Designing a minibinder against a CIA30 domain protein from Rhodobacterales

The surface covered by the binder is made of strands, a short helical segment and several loops. It belongs to a Rhodobacterales protein containing the NADH:ubiquinone oxidoreductase intermediate-associated protein 30 (CIA30) domain. All structures and effects described here are computational predictions, with no assay behind them.

Target sequence: MRFLNLLRLALVAALFCPTLSFAEGTMIEFPVSEPARWDYFSDQVMGGVSEGRVAFEMVDNQPVLRLTGRVSTANRGGFIQARTELDAPLSDTAQGIVLTVRGNAQPYYLHLRTKWTVLSWQLYQAKFETSETWREVRVPFEAFEPYGRLLRQSFKISDVRSIAIVAFGRDHDADLSVRAIGVY

Starting binder, 65 residues: MRVIQVVMDDGDEEAIDRFGSALYRYLRANLPPDVKIDIWAGENEDAVKSPEEALRRAREYIRRQ

A model of the two together, with the target as the first chain:
């Protein structure tokens, strides 16, 4: 009787437990549901005037990180961002960053900092496009280019220390929602 | 993770790279290893004028966490 009940429970669980569809090849995910892992800041740290925030919302029963604001290049500024520090070095076999995002049809940026980019104006960046519907975007590490002075053209993947989602470089309204972000 | 935001006076490219690098090394040597140090150059009235001032402000910030 107990064995048959356990077998029935296992069969019922298998039939009614939908498998969540994960992005194929994702090695690491950065949880958008953990506010303590994300730091918001803007160009105000350096005297800029951009205004924004990061919010952690539930959309369609899924956690979402939402970066919103008004980016202004006044006072030599021009960014708002949400940054996460990596818990451990990435494998050198990692291929890039994968995101599931919805935006306001504006481009946004990923910024990478390494153990060698010790000054905040030293970084590697890549642009990605958004639409007003949820889309998966893959940004290979080869697409990242140095920004700032005295940087090597490429970086060792295991040297990456932080990843930031950034609205950058021009006057615009930012509204970017991130449902998933990780490494593939 | 605790992040210390330190701003220094803007300047020409070589000067800010040299001063910023020296400031980073000084702070790294004198702050706990689990503190992330961000150094910015900009026009900000709160810009530090010396590495010693930057360290003093960083320690105060950490103490109040």
């Amino acid at each position: 009787m107990r064995f048959l009940n356990l077998l029935r429970l296992a069969l019922v669980a298998a039939l009614f437990c939908p498998t969540l569809s994960f992005a194929e090849g994702t090695m690491i995910e950065f949880p958008v549901s953990e506010p303590a892992r994300w730091d918001y800041f803007s160009d105000q740290v350096m005297g800029g005037v951009s205004e924004g925030r990061v919010a952690f919302e539930m959309v369609d029963n899924q956690p979402v990180l939402r970066l919103t604001g008004r980016v202004s290049t006044a006072n030599r500024g021009g960014f708002i961002q949400a940054r996460t520090e990596l818990d451990a070095p990435l494998s050198d076999t990692a291929q890039g960053i994968v995101l599931t995002v919805r935006g306001n049809a504006q481009p946004y940026y990923l910024h990478l900092r390494t153990k060698w980019t010790v000054l905040s104006w030293q970084l590697y960046q890549a642009k990605f496009e958004t639409s007003e519907t949820w889309r998966e975007v893959r940004v290979p590490f080869e697409a990242f280019e140095p920004y700032g002075r005295l940087l090597r053209q490429s970086f060792k993947i295991s040297d990456v220390r932080s990843i930031a989602i950034v609205a950058f470089g021009r006057d615009h309204d930012a509204d970017l929602s991130v449902r998933a972000i990780g490494v593939y | 993770m605790r992040v210390i935001q330190v701003v220094m006076d803007d300047g020409d490219e070589e000067a800010i790279d040299r001063f910023g690098s020296a400031l980073y090394r000084y702070l790294r040597a004198n702050l706990p290893p689990d503190v992330k140090i961000d150094i910015w150059a900009g026009e900000n009235e709160d810009a530090v004028k010396s590495p010693e001032e930057a360290l003093r402000r960083a320690r105060e910030y950490i103490r109040r966490q």

On the target, Phe41, Val45, Met46 and Phe79 form a hydrophobic patch beside a loop running from Val118 to Trp121. Charged residues surround them, including Asp39, Arg76, Arg83, Glu85 and Arg149. The binder meets this surface with two strands and its first helix. Each trial makes substitutions in the template, the best design so far, and is compared with it.

Trial 1, I39Q/W40M, is predicted to impair binding severely. In the template's second strand, Ile39 lies against target Leu119 and forms backbone hydrogen bonds with Ser120, while Trp40 contacts target Phe41, Val45, Met46, Phe79 and Ser120. The variant cannot be placed reliably on the target. Making one side chain polar and shrinking its neighbour probably weakens the hydrophobic contact, but the two effects cannot be separated. The starting design remains the template.

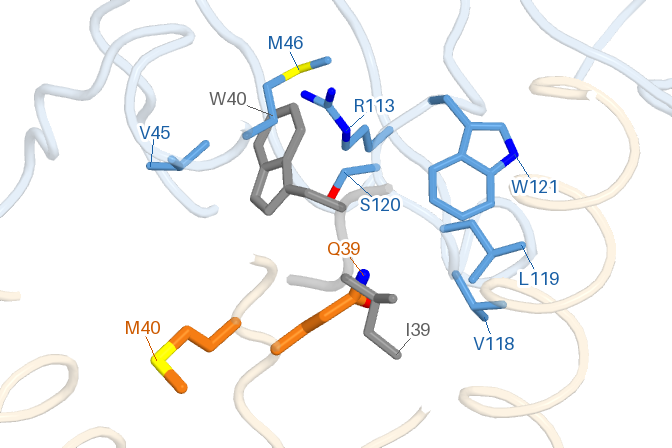
I39Q/W40M laid onto the template's pose near target Val45, Met46, Leu119 and Ser120, with old side chains gray, new ones orange and target residues blue. Each close-up shows one of several predicted models, with close polar atoms joined by dashes; the text goes by what most predictions agree on, which may be fewer bonds.

Trial 2 introduces Q5H/N44T, which is predicted to improve binding. Gln5, in the binder's first strand, contacts target Val45; histidine keeps that contact and adds Phe41. In a binder loop, Asn44 rests on target Gly47, whereas threonine only grazes Met46 and Gly47. A flat imidazole ring plausibly suits the hydrophobic patch, although either substitution could account for the gain. Both enter the template.

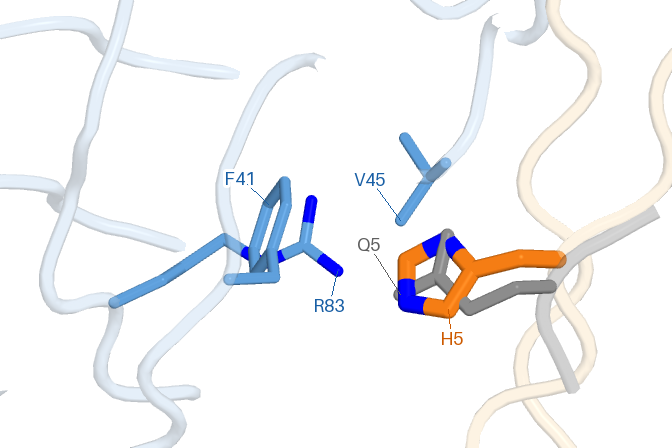
Q5H beside target Phe41, Val45 and Arg83.

In trial 3, W40L alone is predicted to impair binding greatly. The binder's tryptophan spans the target from Phe41 and Met46 to Phe79 and Ser120, and with leucine no dependable pose emerges. Since leucine is also hydrophobic, the likely explanation is that this site needs the size and flat shape of the indole ring. Trp40 stays.

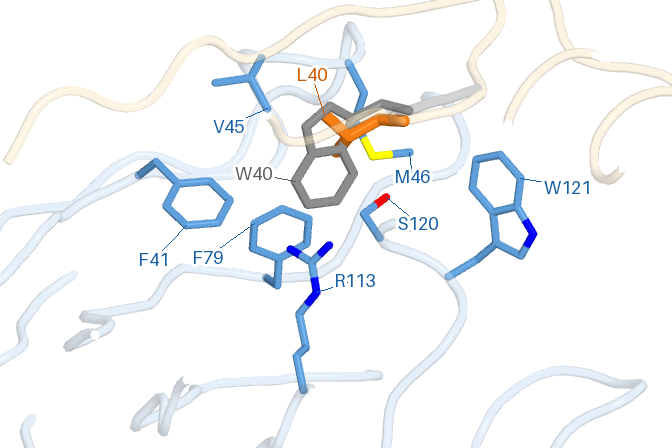
W40L among target Phe41, Val45, Met46, Phe79 and Ser120.

Trial 4 combines W40M/T44Y, and again the predicted impairment is large. Binder Trp40 is removed from the hydrophobic patch, and a bulky ring replaces the loop threonine that brushes target Met46 and Gly47. The binder's position becomes uncertain. Tyrosine may share the blame, but the result agrees with the idea that a smaller, nonaromatic side chain cannot stand in for Trp40. The pair is discarded.

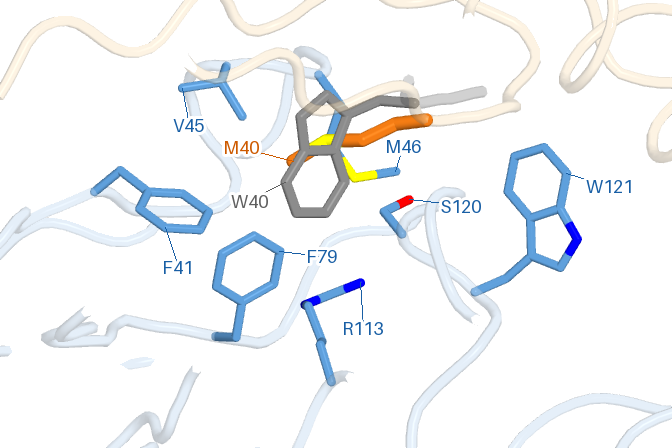
W40M with target Phe41, Val45, Met46 and Phe79.

V3E/H5V, in trial 5, is predicted to impair binding sharply. On the first strand, Val3 makes only slight contact with target Asp39 and Arg83, and glutamate forms a salt bridge with Arg83. Valine at position 5, however, loses histidine's contacts with Phe41 and Val45, and binder Met1 and Lys36 both leave target Glu85. The lost packing may be responsible, as may an acid placed near Asp39. A new salt bridge does not guarantee a better design, and neither substitution is kept.

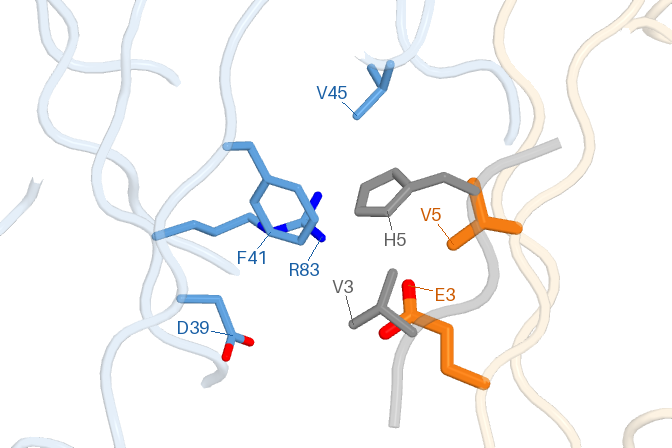
V3E/H5V facing target Asp39, Phe41, Val45 and Arg83.

Trial 6 tests E14N, with no appreciable change in predicted binding. Glu14, on the first helix, is only loosely in touch with target Arg149, while asparagine hydrogen bonds to it. Elsewhere, target Arg113 gains a salt bridge with binder Asp38 but also comes close to the like charge of Lys36. These changes may cancel or simply be minor. The template keeps Glu14.

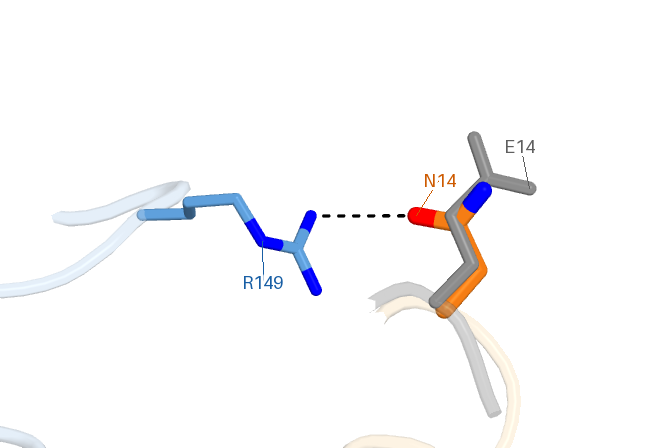
E14N next to target Arg149.

Predicted binding is also about the same with E14I/K36H in trial 7. Isoleucine on the helix makes no lasting target contact, and histidine on the second strand retains little of Lys36's packing against target Glu85. Binder Asp17 loses its salt bridge to Arg149, while Glu13 gains contacts with the Arg149 backbone and Leu150, and Asp38 pairs with Arg113. The polar margins of the interface seem able to trade partners at little cost. The template is unchanged.

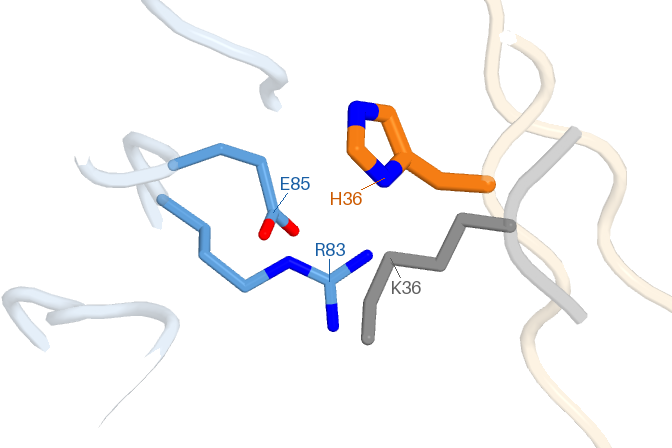
K36H near target Arg83 and Glu85.

Trial 8 makes the single substitution M1R, and it is predicted to improve binding. Methionine at the binder's amino terminus lies against target Glu85. Arginine preserves this packing and adds a salt bridge to Asp39. Its long chain ending in a positive charge appears well matched to this acidic corner of the target. Arg1 joins the template.

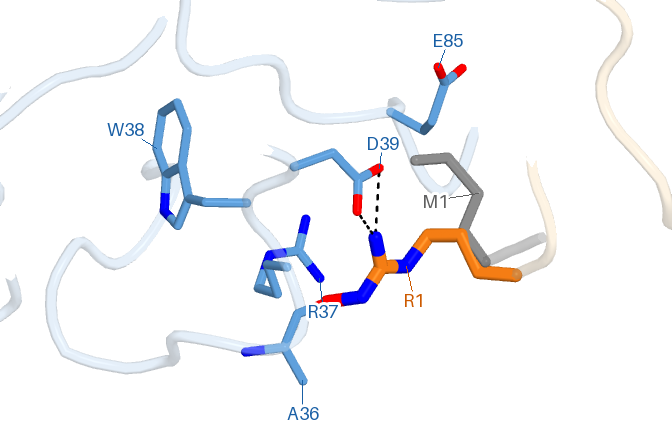
M1R with target Asp39 and Glu85.

In trial 9, H5F/E43Y leaves predicted binding essentially level. The pose shifts, and phenylalanine holds neither of His5's contacts with target Phe41 and Val45. Tyr43 skims Met46, where the loop glutamate skimmed both Met46 and Arg76. The salt bridges from binder Asp10 to Arg76 and from Lys36 to Glu85 disappear, while binder Arg2 now pairs with Asp39 and lies on Phe41, close to Arg83. This rearrangement may compensate for the losses. Neither substitution is carried forward.

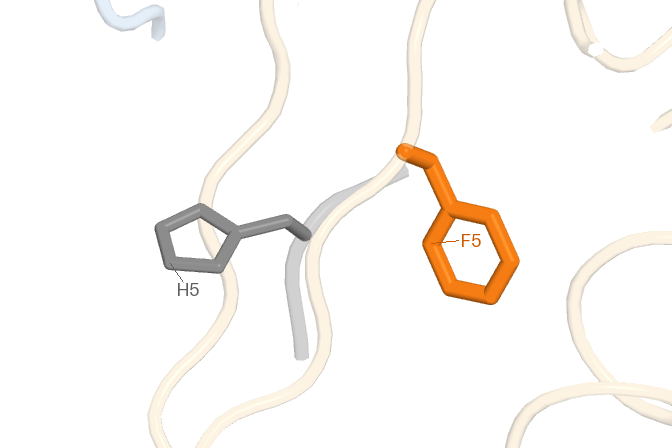
H5F, with the old binder laid onto the new pose and no target residue close enough to be drawn.

Trial 10, Y24R, is predicted to impair binding drastically. Tyr24 extends from the first helix onto target Val118, and the arginine variant has no reliable placement. A charged, flexible side chain is probably a poor replacement for an aromatic ring against valine, and it could also disturb the binder's own packing. Tyr24 is retained.

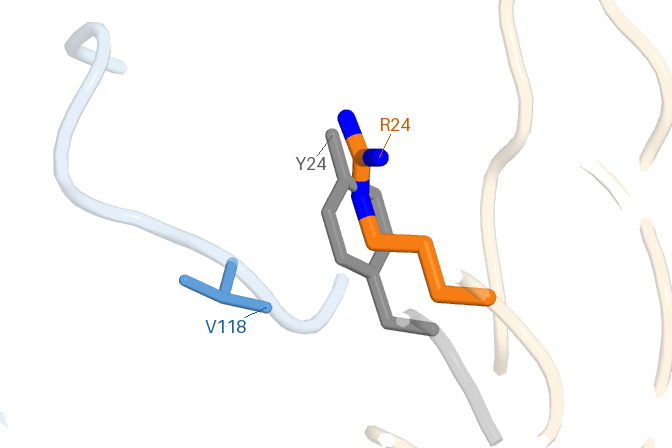
Y24R beside target Val118.

For I37T/D38L, in trial 11, the prediction is impaired binding. Both positions lie on the second strand. Ile37 lightly contacts target Val118, and threonine loses that contact. Leucine at 38 exchanges the salt bridge with target Arg83 for packing on Phe41. A purely hydrophobic group may sit poorly beside the arginine, or the strand may miss its isoleucine; this trial cannot distinguish them. Both are dropped.

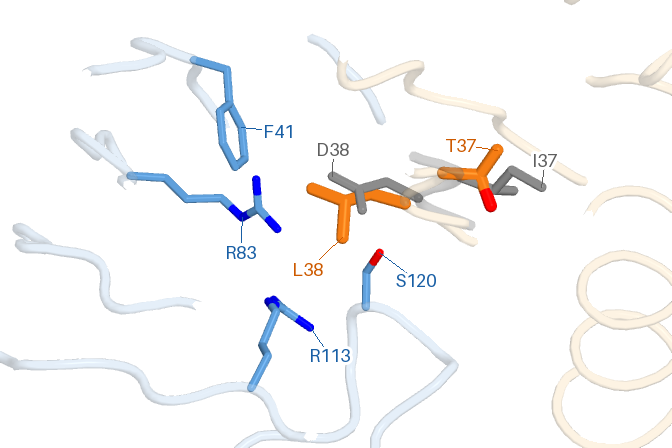
I37T/D38L near target Phe41, Arg83, Arg113 and Ser120.

Trial 12 lengthens a helix side chain with D17E and has little effect on predicted binding. Aspartate hydrogen bonds to target Trp121 and forms a salt bridge with Arg149. Glutamate instead lies against Leu119 and Leu150 and hydrogen bonds to Gln122, while binder Glu13 gains a hydrogen bond to the Arg149 backbone. The two arrangements appear roughly equivalent, so Asp17 stays.

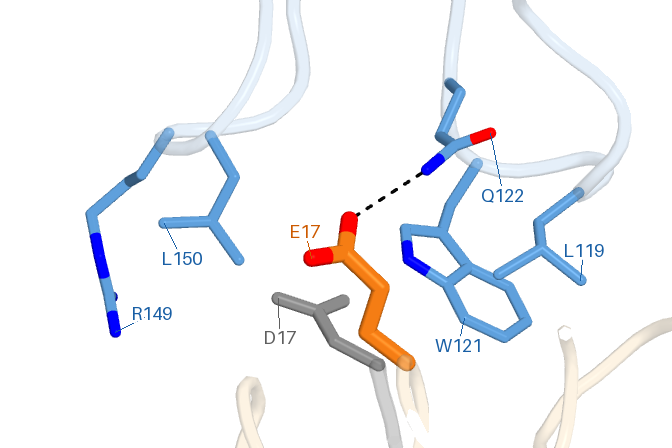
D17E among target Leu119, Trp121, Gln122, Arg149 and Leu150.

With D10N in trial 13, predicted binding hardly moves. This binder loop residue gives up its salt bridge with target Arg76 and keeps only a glancing contact. Exposed ion pairs often contribute little because water competes for both charges, which may be the case here. The template retains aspartate.

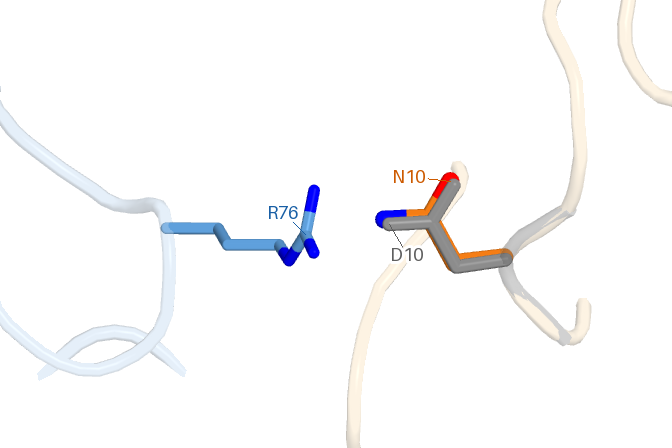
D10N opposite target Arg76.

Trial 14, G42Y/E43Q, is predicted to impair binding. Gly42, at the end of the second strand, scarcely meets target Met46, whereas tyrosine contacts Met46, Gly47, Asn75 and Arg76. Glutamine at 43 stays faintly in touch with Arg76 but lacks glutamate's charge. The added contacts do not explain the decline; replacing glycine might strain the backbone, or the lost charge might matter. The variant is set aside.

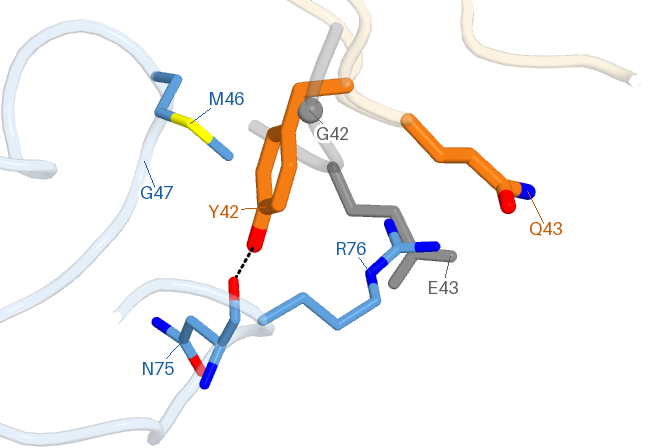
G42Y/E43Q against target Met46, Gly47, Asn75 and Arg76.

R1M/V6I, in trial 15, is likewise predicted to impair binding. Methionine still lies against target Glu85 but cannot form arginine's salt bridge with Asp39. Position 6, in the first strand, has no persistent target contact as either valine or isoleucine. Because this undoes the substitution isolated in trial 8, the loss of Arg1 is the likelier cause. The template stands.

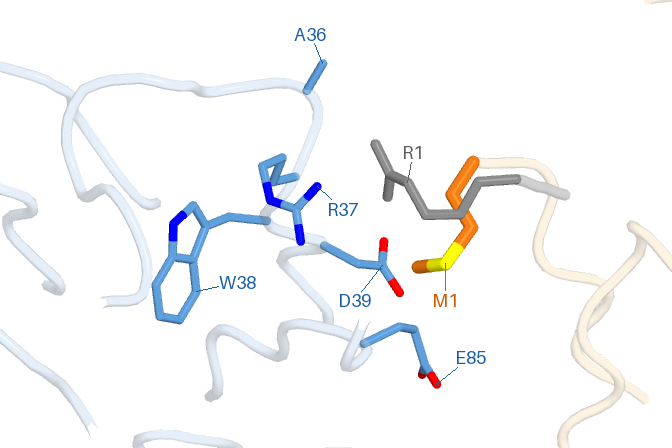
R1M near target Asp39 and Glu85.

Trial 16 brings in V3R/D38N, and binding is predicted to improve. Where binder Val3 made little contact, arginine forms salt bridges with target Asp39 and Glu85 and lies on Phe41, despite approaching the like charge of Arg83. Asn38 gives up the salt bridge with Arg83 and only brushes Phe41, Arg83 and Ser120. Binder Lys36 loses its salt bridge to Glu85 and its unfavorable closeness to Arg83. Arg3 is a plausible source of the gain, though it is not tested alone, and the Asp38 salt bridge is evidently dispensable in this setting. Both substitutions enter the template.

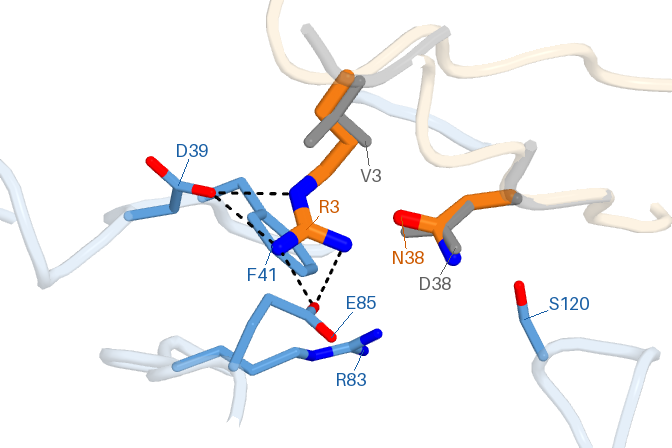
V3R/D38N with target Asp39, Phe41, Arg83, Glu85 and Ser120.

In trial 17, R3Q/H5L is predicted to impair binding heavily. The first strand loses both the arginine that pairs with target Asp39 and Glu85 and the histidine that covers Phe41 and Val45, and no trustworthy pose remains. Their individual shares are unknown, but together they appear to hold this strand on the target. Arg3 and His5 are kept.

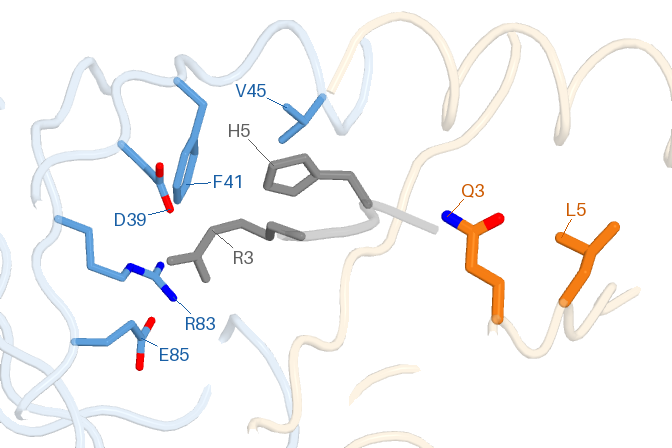
R3Q/H5L laid onto the template's pose beside target Asp39, Phe41, Val45 and Glu85.

Trial 18, I39V, makes no real difference to predicted binding. Like the binder's isoleucine, valine rests on target Leu119 and preserves the backbone hydrogen bonding with Ser120. Both are branched, hydrophobic residues that favor strands, which probably makes them interchangeable here. Ile39 remains.

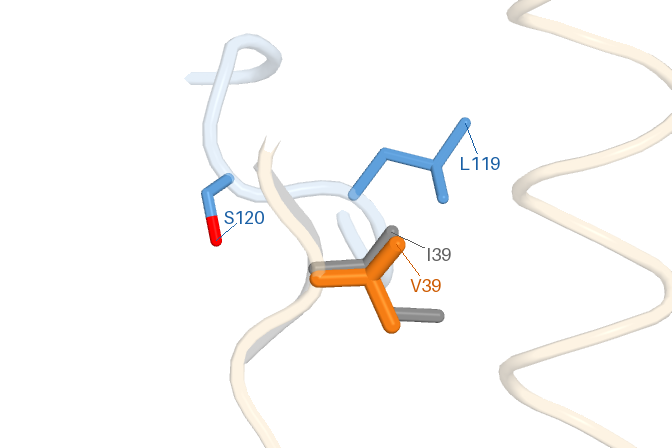
I39V with target Leu119 and Ser120.

The best design is the template established in trial 16, carrying M1R/V3R/Q5H/D38N/N44T. It is predicted to bind much better than the starting design, and its interface is modelled with confidence.

Final binder: RRRIHVVMDDGDEEAIDRFGSALYRYLRANLPPDVKINIWAGETEDAVKSPEEALRRAREYIRRQ

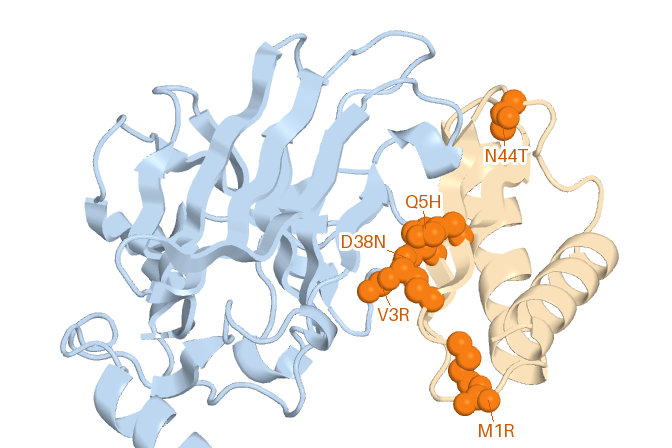
The whole final complex, with the target pale blue, the binder pale orange and side chains that differ from the start as orange spheres.

For this target, the predictions favor a hydrophobic center with positive charge along one side. Binder position 40 needs the broad ring of tryptophan against target Phe41, Val45, Met46 and Phe79, and position 24 favors tyrosine against Val118. Position 39 accepts isoleucine or valine, with its backbone bonded to Ser120. Histidine at 5 suits the edge of the patch, although it is never tested alone. Arginine near the binder's amino terminus is favored for target Asp39 and Glu85: Arg1 supplies a salt bridge when first introduced, and Arg3 makes the salt bridges in the final model.

The binder's acidic positions 10, 14 and 17, facing target Arg76 and Arg149, tolerate the replacements tried, and asparagine is acceptable at 38. The predictions argue against shrinking Trp40, putting a positive charge at 24, or stripping the first strand of Arg3 and His5 together. They also caution against judging a substitution by its added contacts, since new packing and new salt bridges both appear in variants predicted to bind less well.